Designing an antibody Fv against a TrmB family regulator

The target is a TrmB family transcriptional regulator from Salinigranum, and the sequence used may represent a single domain.

Target: MTQLAAPTTQSTTVDPLPSAIDSASAKLVYLYLDTVGPTTITELSAALDMRMLGLYSVLDTLASDGLVDSEGETYFLA

The site spans a helix end, neighbouring loops and strands, and offers both acidic and hydrophobic side chains. The binder is an antibody Fv.

Starting design: VH: QVQLKQSGPGLVQPGGSLSITCTVSGFSLTSDDVHWVRQSPGKGLEWLGVIWGGGSTDYNTPFTSRLSINKDNSKSQVFFKMNSLQSNDTAIYYCARSKSSPRRAFEYWGQGTLVTVSA VL: DIQMTQSPVILSVSPGERVSFSCRASQSVKYVLHWYQQRTNGSPRLLIKYAVILNSGIPSRFSGSGSGTDFTLSINSVESEDIADYYCQQSYESTRTFGAGTKLELK

Modelled complex:
Amino acid sequence: MTQLAAPTTQSTTVDPLPSAIDSASAKLVYLYLDTVGPTTITELSAALDMRMLGLYSVLDTLASDGLVDSEGETYFLA
Amino acid sequence: QVQLKQSGPGLVQPGGSLSITCTVSGFSLTSDDVHWVRQSPGKGLEWLGVIWGGGSTDYNTPFTSRLSINKDNSKSQVFFKMNSLQSNDTAIYYCARSKSSPRRAFEYWGQGTLVTVSA
Amino acid sequence: DIQMTQSPVILSVSPGERVSFSCRASQSVKYVLHWYQQRTNGSPRLLIKYAVILNSGIPSRFSGSGSGTDFTLSINSVESEDIADYYCQQSYESTRTFGAGTKLELK
């Protein structure tokens, strides 16, 4: 992931990924939600260039691990 | 439908103990969490602690020595007990439910229990 | 603990006007910030969760924005039933904390 801010100002930082995340797609989705915050499935699909069916599968996995939660079609870190 | 119903108001003498029963319906105490929050003129809304679905508890630091939260899953009841009350413990005490996740909001609240500690 | 600072203490507006409530955290809570309404003699009512998600059953005139340390609750056209106190609350840390509230009144 690319840092978005200079070291001499407040910068965007990303917490270490949970060890339970074991696929590149799941890591990408998790990192996006950690960085951007609550995001709809449609926004995730567009932003990450992921097909909806694959994205639902990744989100289901993250949710079953207790890492992601949802309200309607909006997803966010648990 | 989720409901939390609290036992009625209390009058406590200084140094006394407070017990409130929160009876819940529409969700399981084994899967969801019940928090306690009080509201006082001096400190506003103040989180007191939680009993998690699994039965463990966490208490806000100032209350760890005098607060005890327990539950009976089969009766759908959560029991709040606080000891050594003083006048600044006068407040409305609420139980509140969150879904099983530590960062969730308090989606449903009890009606509140007014507790007065008389000088 | 993370301190939540709400401003102003009182907002006075005319019906139909837009109003905004400010909440500032003493350190980043990312987006783990919730808003509640409390009417006189009522329990708190969840309005907005995770800074931006409208809770089920809440009118669409309510919205939330912000992340990190600065958050805003907005009502785009105030109605008389909106007379209440409004609180922000963070769940980012184990110890949850609330702001002191902003009172909304109509002129």

Binder residues are marked HC (heavy chain) or LC (light chain), and unmarked residues belong to the target. Numbering is sequential along each chain rather than following an antibody scheme. All structures and binding effects here are computed and would need testing by experiment.

At the start, HC CDR3 meets D69 and A78. LC CDR1 reaches D15, D34 and the G37 and P38 loop, while LC CDR2 and the adjacent framework cover P38, E71, T74 and F76. Each mutant is made from the best design so far and compared with it.

The first mutant combines HC S101->G and HC R104->Q in CDR3. The serine grazes D69 and A78, and the arginine forms a salt bridge with D69. For this variant, the interface is predicted to bind worse. No reliable pose emerges, perhaps because neutral glutamine cannot replace the charge pair in this setting. The starting design stays.

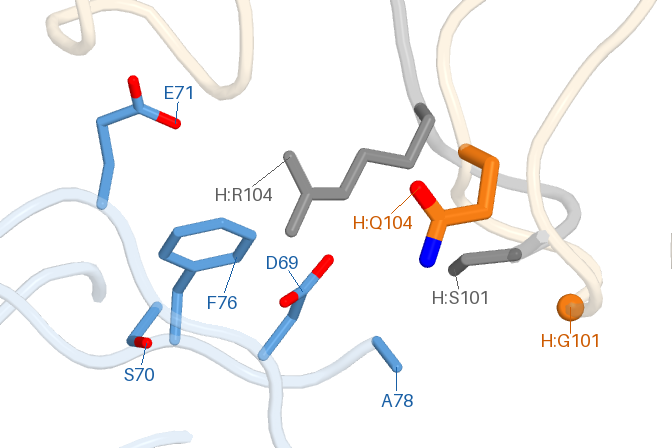
HC R104->Q and HC S101->G near D69, E71 and A78, with old side chains gray, new ones orange and target residues blue. The close-ups each come from a single predicted structure, whose polar contacts are dashed; the discussion ignores those that don't recur across predictions.

LC Y31->T and LC V52->F alter two residues that lie against P38. The tyrosine also touches G37 and hydrogen bonds to the L77 backbone. When these mutations are applied, contact with the target is expected to weaken. The binder's placement becomes uncertain. Threonine may be too short to cover the loop, or phenylalanine too large beside it.

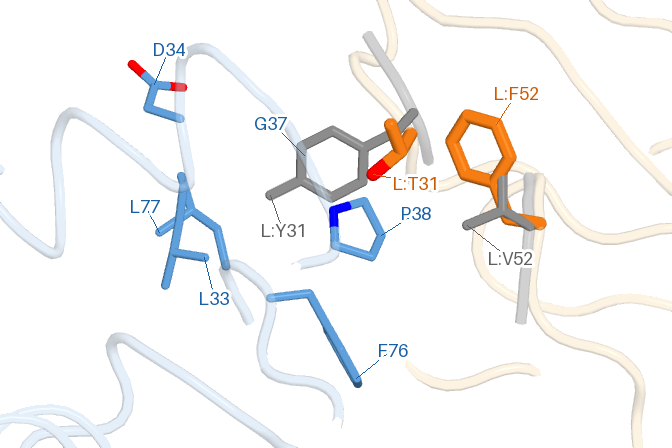
LC Y31->T and LC V52->F beside G37, P38 and L77.

LC K30->R changes a lysine paired with D15 and D34, and LC Y50->F changes a ring resting on F76. The predicted outcome for engagement of the target is a loss. Both mutations are conservative, yet no dependable pose is found, and the old contacts do not explain why.

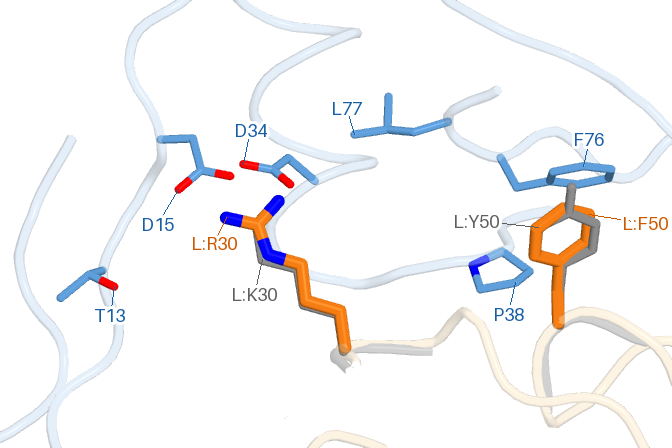
LC K30->R and LC Y50->F, overlaid on the earlier pose, near D15, D34 and F76.

The next mutant carries HC D32->Y, LC Y31->H and LC E93->S. Only LC Y31 has steady contacts, with G37, P38 and the L77 backbone. In a word, the prediction is better. Histidine still covers G37 and P38 but lacks the hydrogen bond, and the other two positions remain out of contact. Removing two negative charges may ease the approach to an acidic site, though no single mutation can be credited. All three are carried forward.

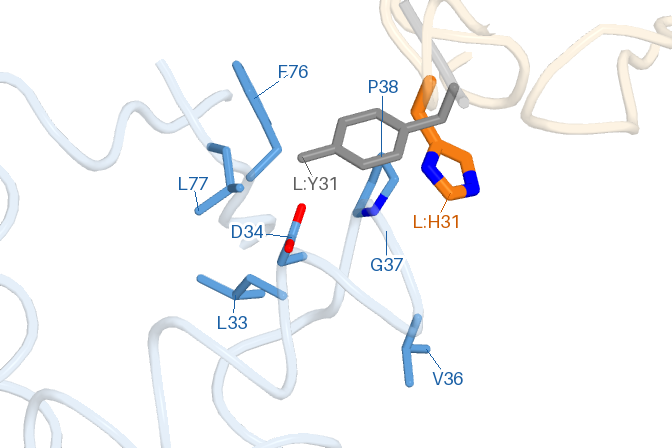
LC Y31->H beside V36, G37 and P38.

HC S101->G and HC R104->Q are now tried in this background, where the serine brushes D69 and the arginine pairs with D69 and E71 and bonds to the S70 backbone. Relative to the best design so far, the mutant is predicted to bind far worse. It has no convincing pose, plausibly because nothing here compensates for the arginine's lost contacts.

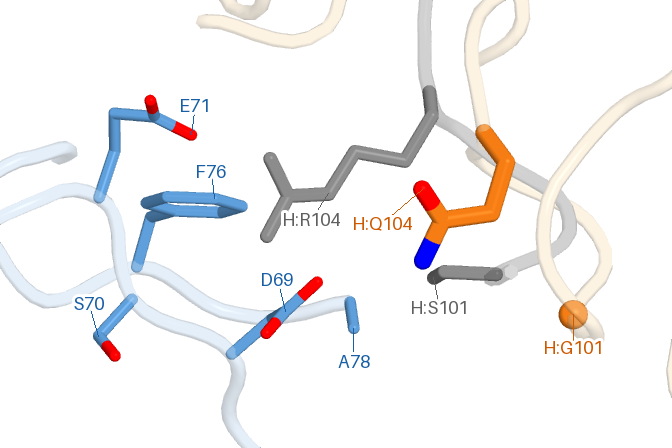
HC R104->Q and HC S101->G near D69, S70 and E71.

The same pair, HC S101->G and HC R104->Q, is then joined by HC D33->N, at a CDR1 aspartate with no steady target contact. For this variant, the interface is predicted to bind far better. HC Q104 hydrogen bonds to D69, and HC G101 grazes A78. HC K99 switches its salt bridge from E71 to D69, HC R103 pairs with D34, and LC Y50 bonds to the L77 backbone. The acidic HC E107 no longer sits close to E71.

Only HC D33->N separates this mutant from the previous one, so it accounts for the reversal. The asparagine makes no steady contact itself, and removing the charge may free CDR3 to settle differently. All three mutations are kept.

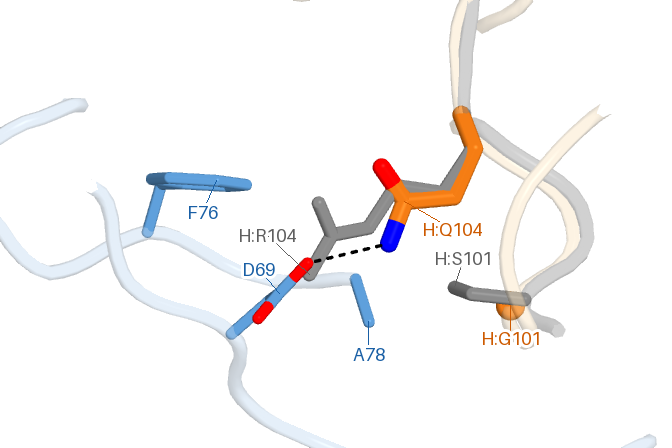
HC R104->Q and HC S101->G near D69 and A78, with the old binder overlaid on the new pose.

HC W52->Q replaces a CDR2 tryptophan with no steady contact. LC Y50->H accompanies it, replacing a ring that touches F76 and L77 and bonds to the L77 backbone. With both applied, contact with the target is expected to strengthen. Histidine retains only the F76 contact, and the glutamine stays out of contact. HC R103 trades its D34 salt bridge for hydrogen bonds to Y30 and the A78 backbone. The smaller ring may permit this adjustment, but the mutations are not tested separately. Both are carried forward.

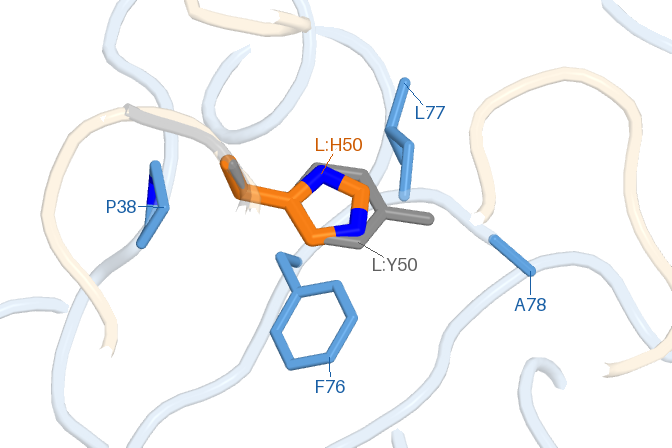
LC Y50->H beside F76 and L77.

LC K30->Y and LC K49->R change lysines that pair with D34 and E71, respectively. The predicted outcome is a large loss, with no trustworthy pose. Tyrosine cannot form a salt bridge, and arginine may fit the E71 position poorly despite keeping the charge.

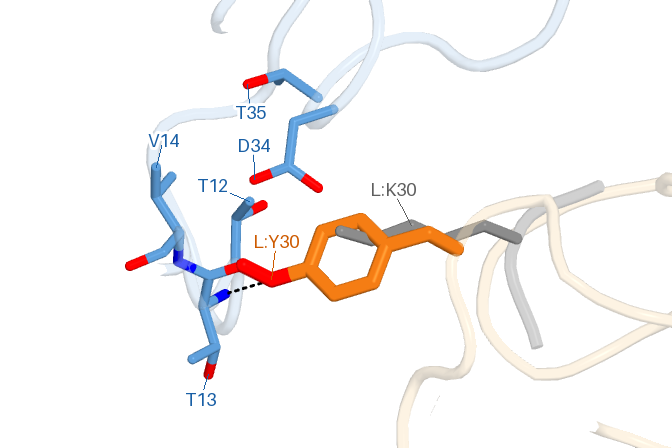
LC K30->Y near D34 and T35.

HC P102->F, HC R103->V and LC V52->W come next. The proline barely reaches A78, the arginine bonds to Y30 and the A78 backbone while lying along L77 and A78, and the valine touches P38. Summed up, the prediction is much worse. The pose is unresolved. Valine cannot supply arginine's side-chain hydrogen bonds, and the two new rings may crowd the interface.

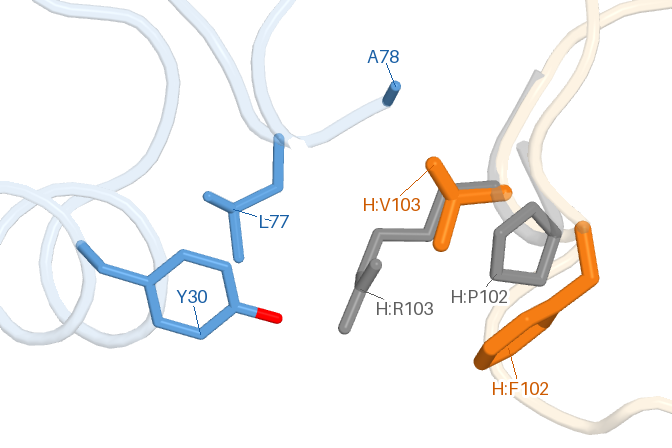
HC R103->V and HC P102->F, overlaid on the earlier pose, near Y30, L77 and A78.

HC G101->A adds a methyl group beside A78, while LC K30->R and LC K49->R replace the partners of D34 and E71. Relative to the best design so far, this mutant is expected to bind far worse. No firm placement is found although every charge is preserved. Lysine's shape may matter, or CDR3 may need glycine's flexibility.

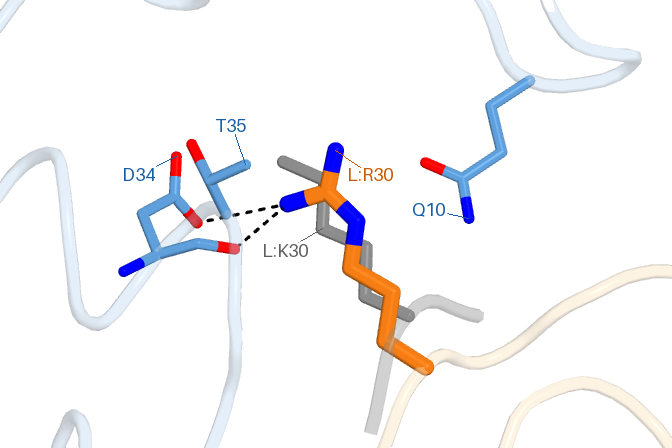
LC K30->R near Q10, D34 and T35.

Another mutant combines HC D58->N, HC Q104->F and LC H50->Y. The aspartate has no steady contact, the glutamine bonds to D69 and touches A78, and the histidine rests on F76. Here the interface is predicted to bind far worse, and no clear pose forms. Tyrosine was accommodated at LC 50 earlier, so suspicion falls on phenylalanine, which cannot hydrogen bond to D69.

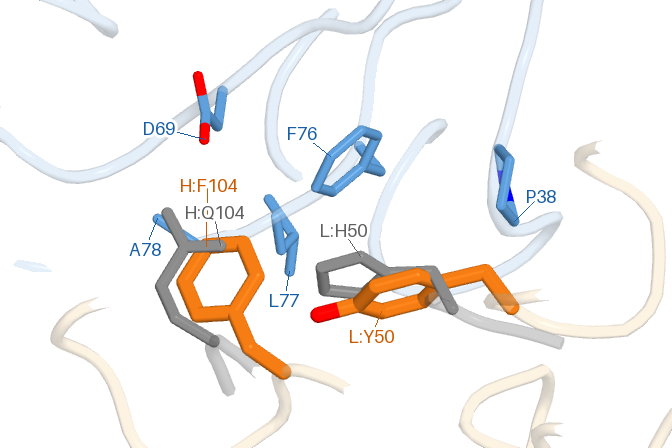
LC H50->Y and HC Q104->F near D69, F76 and A78.

HC K99->R changes the lysine paired with D69, and LC V52->A trims the valine on P38. When these are applied, predicted binding stays about the same. Arginine keeps the salt bridge, alanine loses P38, and LC K49 adds packing against E71. Both positions seem tolerant, although opposing effects could cancel. The mutant is not adopted.

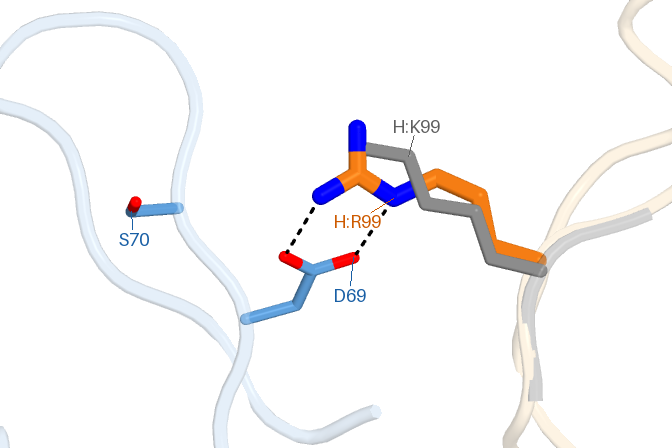
HC K99->R beside D69 and S70.

HC P102->M, LC H31->L and LC H50->F introduce hydrophobic side chains. The proline grazes A78, LC H31 covers V36 through P38 and bonds to the V36 backbone, and LC H50 touches F76. The predicted outcome is a large loss. No reliable pose remains, possibly because the ring at LC 31 is gone or because proline helps shape CDR3.

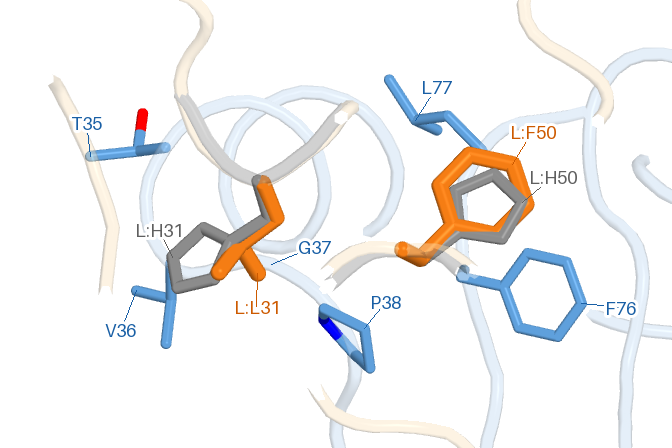
LC H31->L and LC H50->F, overlaid on the earlier pose, near V36, P38 and F76.

HC G101->R and HC R103->G exchange a glycine that skims A78 and an arginine that engages Y30, L77 and A78. In short, the prediction is much worse. Net charge is unchanged but the pose is uncertain, suggesting that the arginine's location matters.

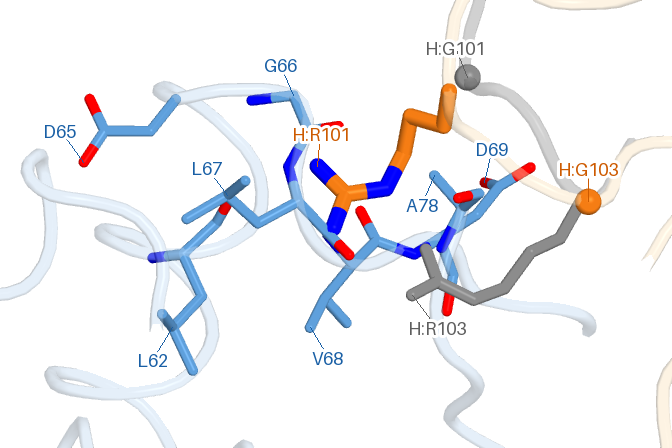
HC G101->R and HC R103->G, overlaid on the earlier pose, near V68, D69 and A78.

HC S100->A, HC R103->K and LC H31->W alter a serine that brushes A78, the arginine bonded to Y30 and A78, and the histidine bonded to V36. Relative to the best design so far, this mutant is predicted to bind worse. Alanine still brushes A78, lysine lies along L77 and A78, and tryptophan covers G37, P38 and L77. The hydrogen bonds to Y30, A78 and V36 disappear, however, which likely explains the decline.

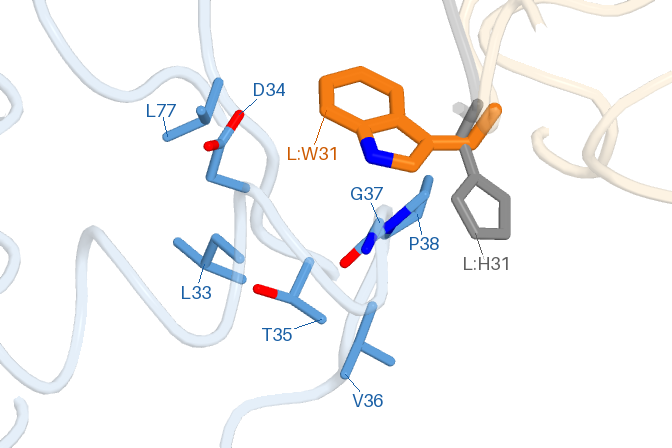
LC H31->W beside V36, G37, P38 and L77.

The best design overall is the one completed by HC W52->Q and LC Y50->H. It also carries HC D32->Y, D33->N, S101->G and R104->Q, and LC Y31->H and E93->S. It is predicted to bind far better than the start, with a confidently modelled interface.

Final design: VH: QVQLKQSGPGLVQPGGSLSITCTVSGFSLTSYNVHWVRQSPGKGLEWLGVIQGGGSTDYNTPFTSRLSINKDNSKSQVFFKMNSLQSNDTAIYYCARSKSGPRQAFEYWGQGTLVTVSA VL: DIQMTQSPVILSVSPGERVSFSCRASQSVKHVLHWYQQRTNGSPRLLIKHAVILNSGIPSRFSGSGSGTDFTLSINSVESEDIADYYCQQSYSSTRTFGAGTKLELK

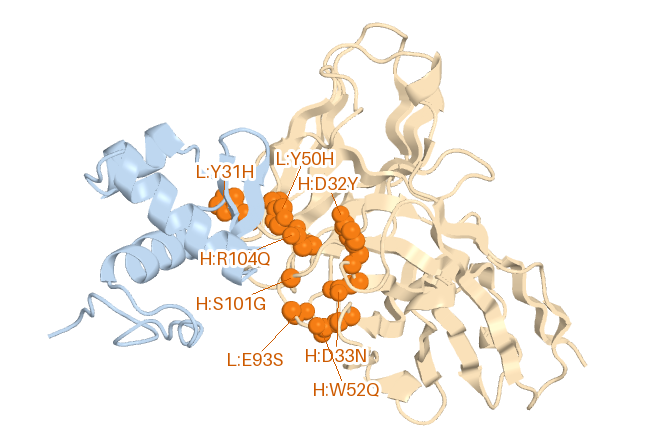
The final complex, with the target pale blue, the binder pale orange and side chains that differ from the start as orange spheres.

For this target, the predictions favor positive charges placed against the acids: lysine at LC 30 for D34, lysine at LC 49 for E71, and lysine or arginine at HC 99 for D69. They favor arginine at HC 103 to bond with Y30 and the A78 backbone. Glutamine at HC 104 also serves D69, but succeeds with HC G101 only once HC 33 is asparagine. Histidines at LC 31 and LC 50 suit the V36 to P38 stretch and F76, while LC I53, never varied, packs against P38, E71, T74 and F76.

The predictions also lean toward fewer acids in the binder's loops, even outside direct contact. They argue against bulky residues at LC 52 or HC 101 and 102, against replacing the two LC lysines, and against trading hydrogen bonds for hydrophobic bulk, although each of these cautions rests on mutations tested in combination.